Scientist: The target is an Escherichia coli protein containing a dATP/dGTP pyrophosphohydrolase domain, and the binder is a 66-residue minibinder.

Target sequence: MASLERELIRHEHAKWSDSTFGCVGPIGPQKHLSKEALEAAAEPDDLSECADMQFLLWDAQRRADCQEEFEERGKHLRLCMWVMMKLKRTGQEMYFQCYDSRETAEMAIKVMNSVASSWEFYIS

Starting binder: QNPAIKAAIIEIMIHALEKVDTLKEAVRYAKKVLDIVGFSSYSRRTIRRILRRLISMGVPQKRQSQ

Backbone model:
Amino acid sequence: MASLERELIRHEHAKWSDSTFGCVGPIGPQKHLSKEALEAAAEPDDLSECADMQFLLWDAQRRADCQEEFEERGKHLRLCMWVMMKLKRTGQEMYFQCYDSRETAEMAIKVMNSVASSWEFYIS
Amino acid sequence: QNPAIKAAIIEIMIHALEKVDTLKEAVRYAKKVLDIVGFSSYSRRTIRRILRRLISMGVPQKRQSQ
């Protein structure tokens, strides 16, 4: 399937999904739909069933990336523990990763500082 | 994606080669580190490919008697 053709099909599917399920969050409804699709596909399977499951997963990612929902979830991003990385030689700083908790971020920092000695990692 | 993040991942790979004796163990070591720090999408196959390339480019590998 050509990449342009694939993008057009994804756009059409997104229109159907929005008209069918409305403006809801991505995970709950998508998990249920994915479970039912997988159970149905447990019968004589073909590639069309796998393609449907791929579109369901893509749609869940699309809904998670919704710009307005992302803006409203900016409060949740402020709760994420951002870790910075700084190149020791130049002092150039940049974002590394966002972690769910201080504990997880501190573990990652400890590991990265021990294995990637050209960089310094720290909580933002 | 980010060149700095890619560079840090390469340092993890180089560290793995310095830390353990064999390519197989280096793949396991690097996979464990990557999972802990949030890059769980790196498969063992991808890690092995990268490590083999680093070895071919002359990156030192810890050695024990063979």
């Amino acid at each position: 399937m050509a990449s342009l053709e694939r993008e057009l099909i994804r756009h059409e599917h997104a229109k159907w999904s929005d008209s069918t399920f409305g403006c809801v969050g991505p995970i709950g409804p998508q998990k249920h739909l994915s479970k039912e699709a997988l159970e149905a596909a447990a019968e004589p399977d073909d590639l069309s069933e796998c393609a449907d499951m791929q579109f369901l997963l893509w749609d869940a990612q699309r809904r998670a990336d919704c710009q307005e929902e992302f803006e409203e979830r900016g409060k949740h991003l402020r709760l994420c523990m951002w870790v910075m990385m700084k190149l020791k030689r130049t002092g150039q700083e940049m974002y590394f990763q966002c972690y769910d908790s201080r504990e997880t971020a501190e573990m990652a920092i400890k590991v990265m500082n021990s294995v990637a000695s050209s960089w310094e990692f720290y909580i933002s | 994606q980010n060149p700095a993040i890619k560079a840090a991942i390469i340092e993890i790979m180089i560290h793995a080669l310095e830390k353990v004796d064999t390519l197989k163990e280096a793949v396991r070591y690097a996979k464990k580190v990557l999972d802990i720090v949030g890059f769980s999408s790196y498969s063992r196959r991808t890690i092995r490919r990268i490590l083999r390339r680093l070895i071919s480019m002359g990156v030192p590998q810890k050695r024990q008697s063979q």

What is the site like?

Colleague: It is a largely nonpolar patch formed by the target's strands around Phe96 and Trp119, a helix carrying Val111, Met112 and Val115, and the loop from Ala116 to Ser118. Every structure and binding effect here is inferred by computation, not observed. Each mutant is compared with the reference, the best design so far.

Scientist: What do Glu11Asp and Ile36Val together do to the binder's predicted affinity?

Colleague: They lower it. The binder's Glu11 hydrogen-bonds to the target's Ser117 backbone, Ser118 and Trp119. Aspartate, one carbon shorter, keeps only a contact with Ala116, and the pose shifts. Position 36 grazes the target's Met107 and Val111 either way. Lost reach is a plausible cause, though the edits aren't separated.

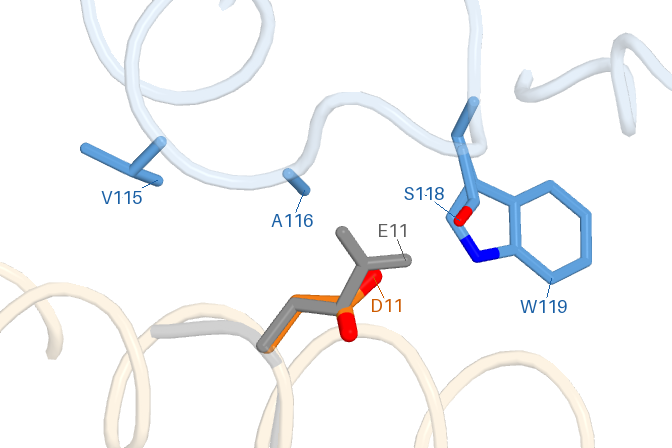
Glu11Asp near the target's Ala116, Ser118 and Trp119, with the old side chain gray, the new one orange and target residues blue. Throughout, dashed lines are the polar contacts of just the one model drawn; only those that persist from model to model count as bonds in the text.

Scientist: Does Ile12Leu make the binder bind better?

Colleague: No, predicted binding stays about the same. This first-helix position trades the target's Met112 for Val115, one nonpolar partner for another. The binder's Glu11 loses its bond to Trp119 and its Phe39 leaves Gln97, at no evident net cost.

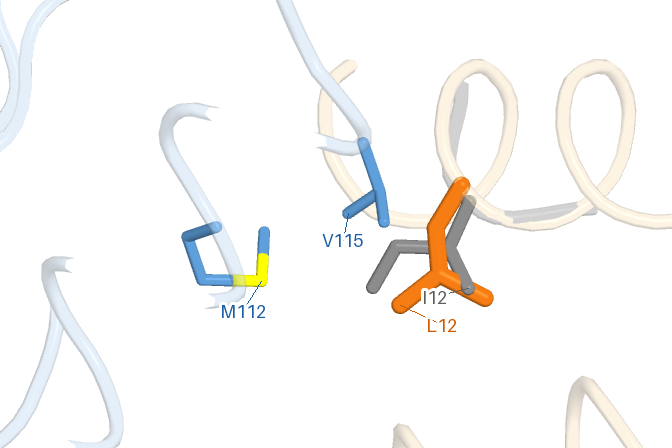
Ile12Leu beside the target's Met112 and Val115.

Scientist: Suppose we introduce Ile5Val with Ile12Leu. What happens?

Colleague: Modelled binding stays put. The smaller valine still reaches the target's Phe96. Leu12 again moves to Val115, the pose shifts, and the bond from Glu11 to the target's Trp119 goes.

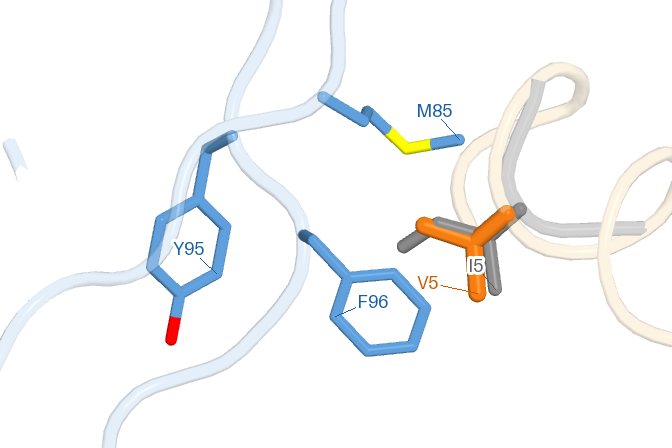
Ile5Val with the target's Met85, Tyr95 and Phe96.

Scientist: Is Ile12Leu with Val33Leu bad news for binding?

Colleague: No, it's predicted to be good news, and this mutant becomes the reference, carrying both edits forward. Leu12 sits against the target's Val115, and position 33, in the second helix, keeps its contact with Val111. The pose shifts and the binder's Phe39 leaves Gln97. Since Ile12Leu alone is neutral, Leu33 appears to make the difference, perhaps because its longer side chain fits Val111 more snugly.

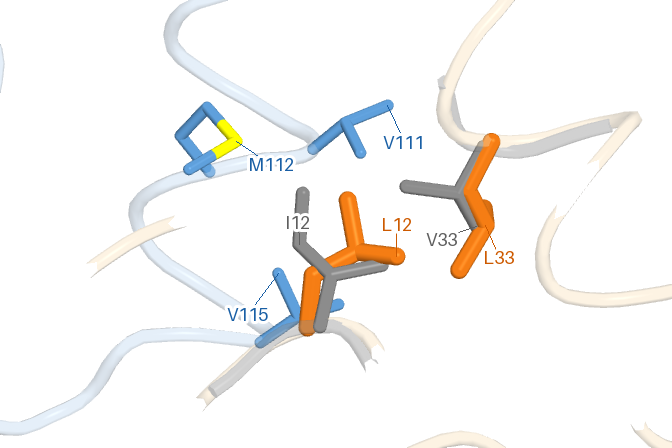
Ile12Leu and Val33Leu with the target's Val111, Met112 and Val115.

Scientist: What is the expected outcome of Gln1Asn with Ala8Tyr?

Colleague: Probably diminished binding. Position 1 has no steady contact either way. Ala8, in the first helix, lightly brushes the target's Met85, Met112, Ala116, Trp119 and Phe121. Tyrosine presses on Met112, Val115, Ser117, Trp119 and Phe121 and hydrogen-bonds to the Met112 backbone. But the pose shifts, and the binder's Glu11 loses its bond to the Ser117 backbone, which may outweigh the new contacts.

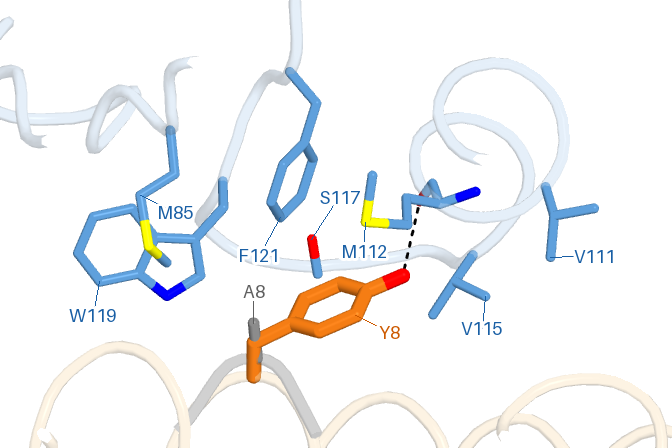
Ala8Tyr among target residues including Met112, Val115, Trp119 and Phe121.

Scientist: What do Ala4Ser and Leu12Ile do to affinity?

Colleague: They lower it in the model. The binder's Ala4 nestles against the target's Met85, Met94 and Trp119, and serine loses Met85. Position 12 returns from Val115 to Met112. A hydroxyl may suit that greasy patch poorly, but either edit could be responsible.

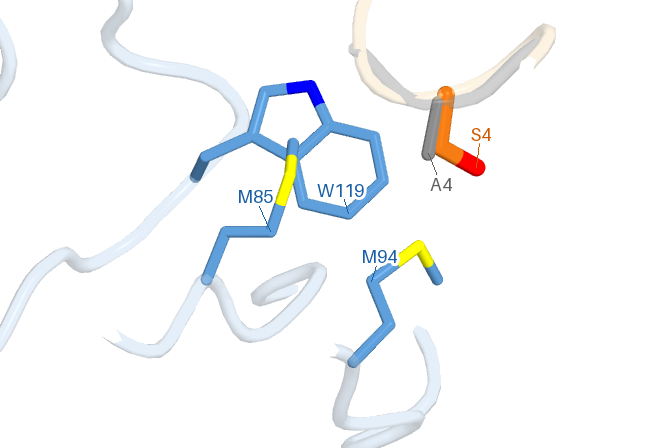
Ala4Ser beside the target's Met85, Met94 and Trp119.

Scientist: Does Phe39Arg improve binding?

Colleague: No, it is predicted to bind far worse. Phe39, in the loop after the second helix, rests on the target's Phe96. With arginine, the binder can't be placed reliably, so its new contacts are unknown. A charged group is presumably a poor substitute at this nonpolar contact.

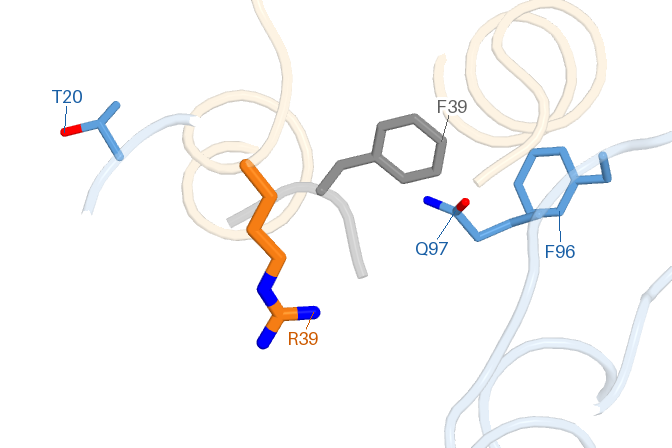
Phe39Arg laid onto the reference pose, near the target's Thr20, Phe96 and Gln97.

Scientist: Say we introduce Lys32Arg. What happens to binding?

Colleague: It is expected to stay put. Neither side chain at this second-helix position touches the target consistently, and the positive charge is conserved.

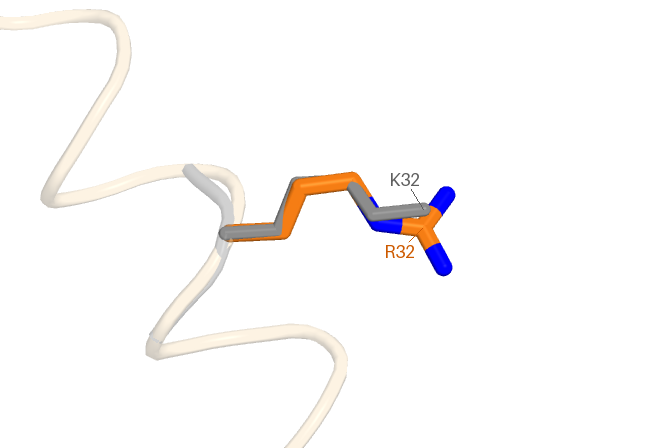
Lys32Arg, with no target residue close enough to be drawn.

Scientist: Is Ala8Trp bad news?

Colleague: Yes, the prediction is weaker binding. Where alanine only skims the surface, tryptophan lies against the target's Met112, Val115, Trp119 and Phe121. The binder's Ile36 and Val37 gain contacts too, but its Glu11 loses hydrogen bonds to the Ser117 backbone and Trp119. Bulk here seems to disturb the glutamate one helical turn away.

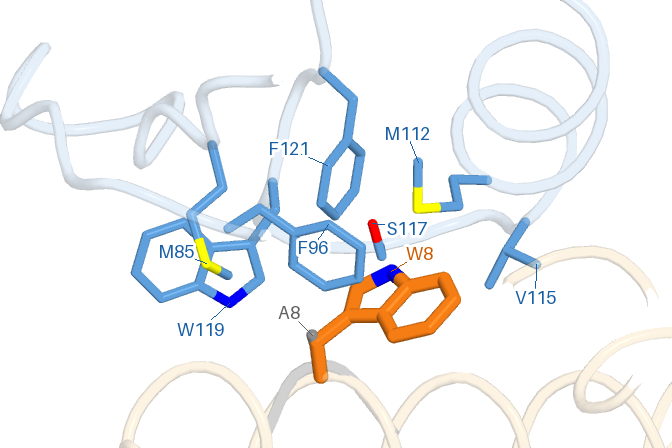
Ala8Trp among target residues including Met112, Val115, Trp119 and Phe121.

Scientist: What outcome is expected from Glu11His?

Colleague: Probably diminished binding. Histidine touches the target's Ala116 but makes none of glutamate's hydrogen bonds, and the binder's Ala4 loses Met85. The ring apparently can't replace a carboxylate, whose two oxygens can accept several bonds at once.

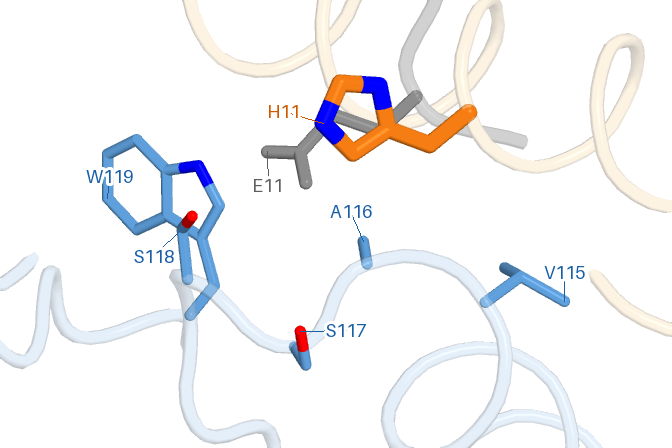
Glu11His beside the target's Ala116, Ser117, Ser118 and Trp119.

Scientist: What does Glu11Tyr do to affinity?

Colleague: It lowers predicted affinity sharply. Tyrosine also keeps only the target's Ala116, with the hydrogen bonds gone and Ala4 parted from Met85. The contacts don't explain why it fares worse than histidine.

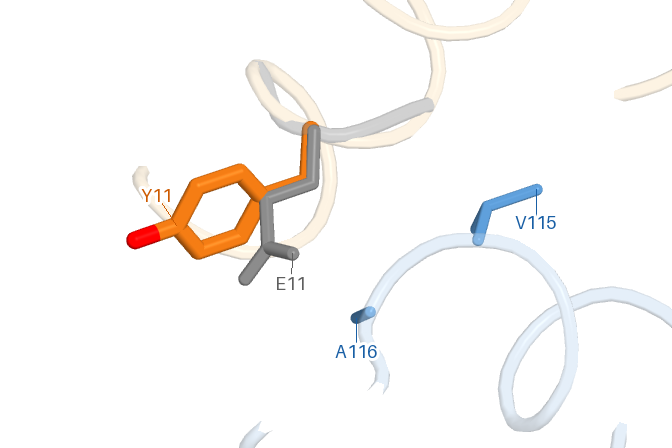
Glu11Tyr beside the target's Val115 and Ala116.

Scientist: Do Ile5Glu and His15Asn make it bind better?

Colleague: No, modelled binding is far worse. In the reference, the first helix's Ile5 meets the target's Phe96 and His15 meets Val115. The mutant has no dependable pose. Putting a charge against Phe96 could be costly, as could shrinking position 15, and their effects can't be told apart.

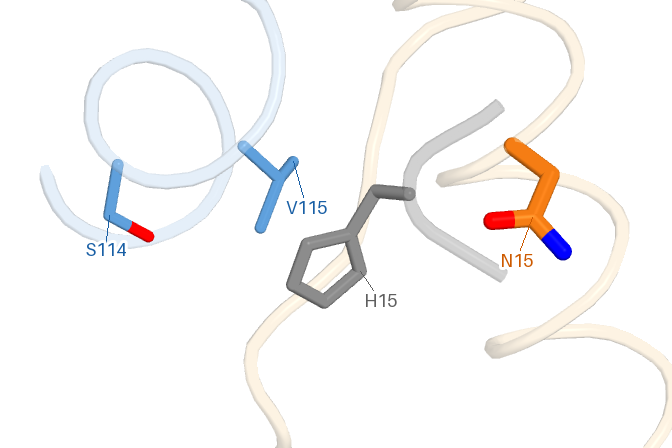
His15Asn near the target's Ser114 and Val115.

Scientist: If we introduce Phe39Leu, what happens?

Colleague: Computed binding holds steady. Leucine takes over the contact with the target's Phe96, suggesting that a sizeable nonpolar side chain suffices without an aromatic ring. The reference keeps Phe39.

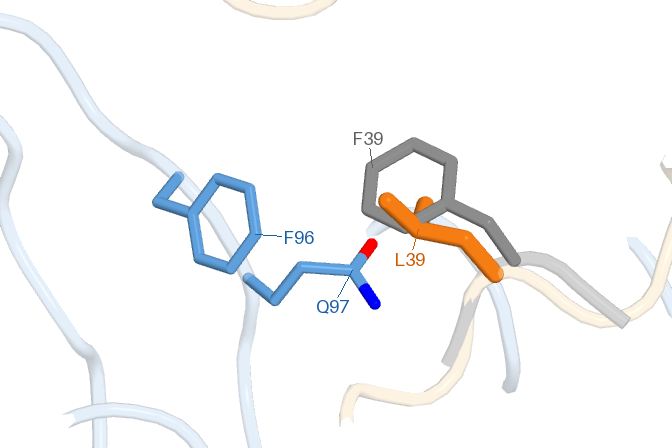
Phe39Leu beside the target's Phe96 and Gln97.

Scientist: Is Ile5Leu with Val37Phe bad news?

Colleague: Yes, very bad news in the prediction. Ile5 normally touches the target's Phe96, while the second helix's Val37 tucks against Ala108, Val111 and Met112, its backbone hydrogen-bonding to Tyr99. The mutant's placement is uncertain. Phenylalanine may overfill that space, though Leu5 could contribute.

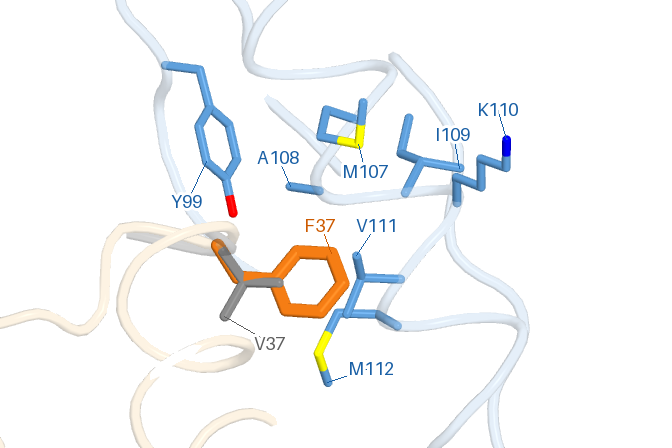
Val37Phe laid onto the reference pose, among target residues including Tyr99, Ala108, Val111 and Met112.

Scientist: What is the expected outcome of Glu11Lys?

Colleague: Probably weaker binding. Lysine retains the target's Ala116 but loses the hydrogen bonds, and the binder's Ala4 again leaves Met85. Its amine donates hydrogen bonds, whereas this loop seems to need an acceptor with glutamate's reach.

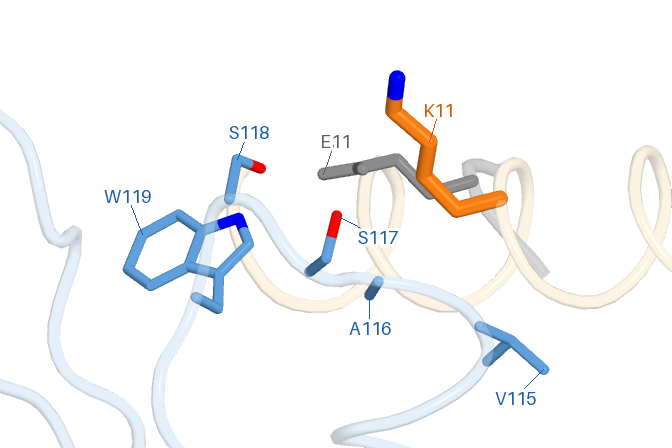
Glu11Lys beside the target's Ala116, Ser117, Ser118 and Trp119.

Scientist: What does Arg44Glu do to affinity?

Colleague: It raises predicted affinity, so Glu44 joins Leu12 and Leu33 in the reference. Neither residue at this third-helix position has a steady target contact, so contacts don't explain the gain. The charge reversal might ease repulsion within an arginine-rich helix, but that is conjecture.

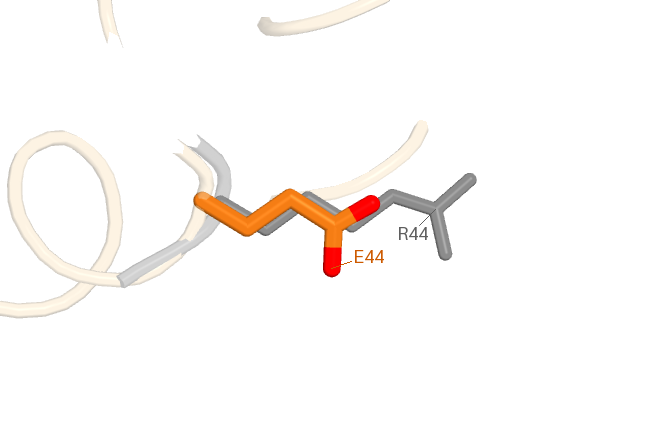
Arg44Glu, with no target residue near enough to be drawn.

Scientist: Do Ala8Val and Phe39Val improve binding?

Colleague: No, it is predicted to be much worse. Val8 presses on the residues that alanine only brushes, while the binder's Glu11 loses its bonds to Ser118 and its Ala4 loses Met85. Val39 no longer holds the target's Phe96, although Val37 picks up that contact. Crowding at one position and lost reach at the other could both matter.

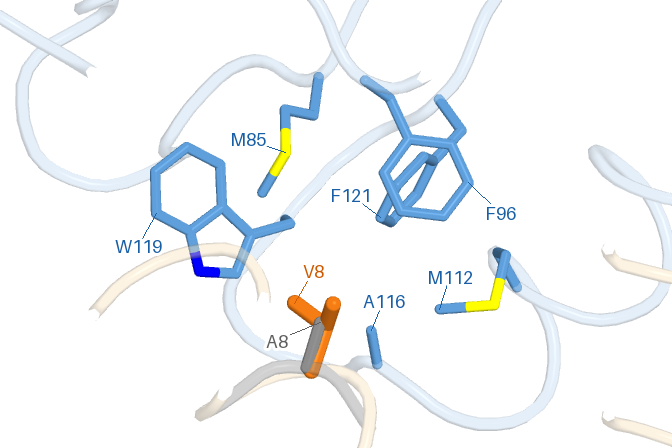
Ala8Val among target residues including Met85, Met112, Trp119 and Phe121.

Scientist: Suppose we introduce Ile36Phe. What happens?

Colleague: Modelled binding decreases steeply. Ile36 now rests on the target's Met107. Phenylalanine adds Val111, but the binder's Leu33 loses that same partner. The ring may be displacing a better-fitting neighbor.

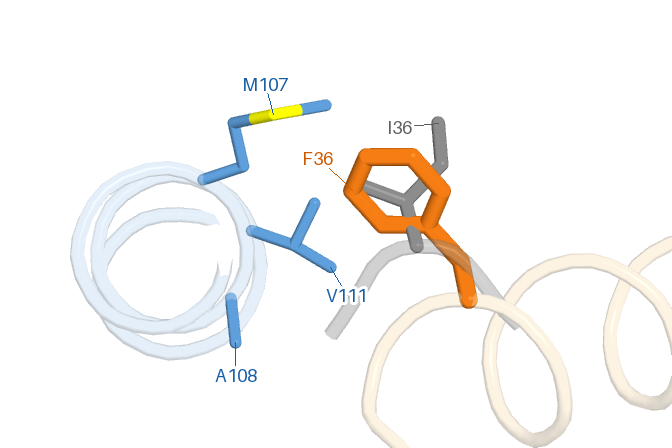
Ile36Phe beside the target's Met107, Ala108 and Val111.

Scientist: Is Ala8Met bad news?

Colleague: Yes, predicted binding falls a long way. Methionine turns alanine's light touches into firm contacts with the target's Met85, Met112, Ala116, Trp119 and Phe121. Meanwhile the binder's Glu11 loses its bonds to the Ser117 and Ser118 backbone, and its Ala4 loses Met85. Even a flexible side chain seems too large here.

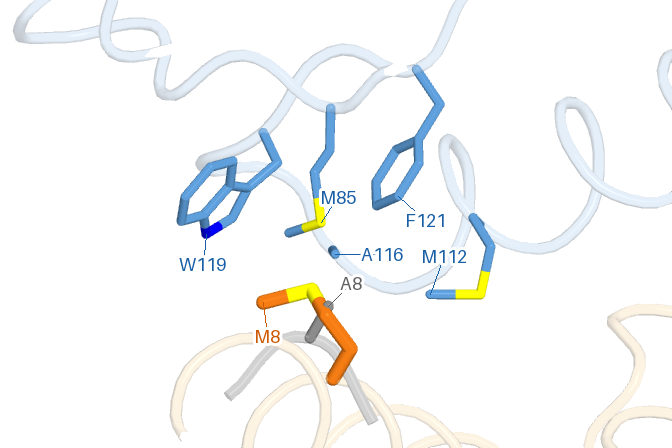
Ala8Met among the target's Met85, Met112, Ala116, Trp119 and Phe121.

Scientist: Which design is best overall?

Colleague: The one with Ile12Leu, Val33Leu and Arg44Glu. Its predicted binding is far better than the start's, and its modelled interface is confident.

Final binder: QNPAIKAAIIELMIHALEKVDTLKEAVRYAKKLLDIVGFSSYSERTIRRILRRLISMGVPQKRQSQ

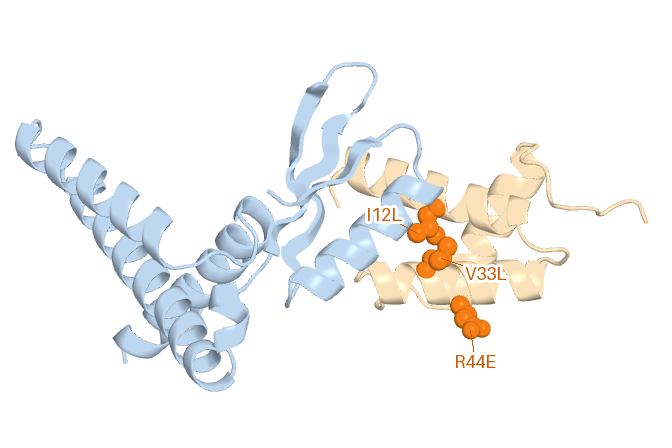
The final complex, with the target pale blue, the binder pale orange and the side chains that differ from the start as orange spheres.

Scientist: So what does this target want from a binder?

Colleague: The predictions favor glutamate at binder position 11, hydrogen-bonded to the target's Ser117, Ser118 and Trp119, with small alanines at 4 and 8. Around these they favor moderate nonpolar side chains: isoleucine or valine at 5 and phenylalanine or leucine at 39 against the target's Phe96, Leu12 alongside His15 on Val115, Leu33 on Val111, and Ile36 and Val37 along the target's helix. The backbones of the binder's Val37 and Gly38 add bonds to Tyr99 and Gln97. Away from the interface, glutamate is preferred to arginine at 44.

They disfavor replacing Glu11, enlarging Ala8, phenylalanine at 36 and arginine at 39. Paired edits also cast doubt on serine at 4, charge at 5, asparagine at 15, bulk at 37 and valine at 39. On this surface, added contacts tend not to pay when they disturb the ones already in place.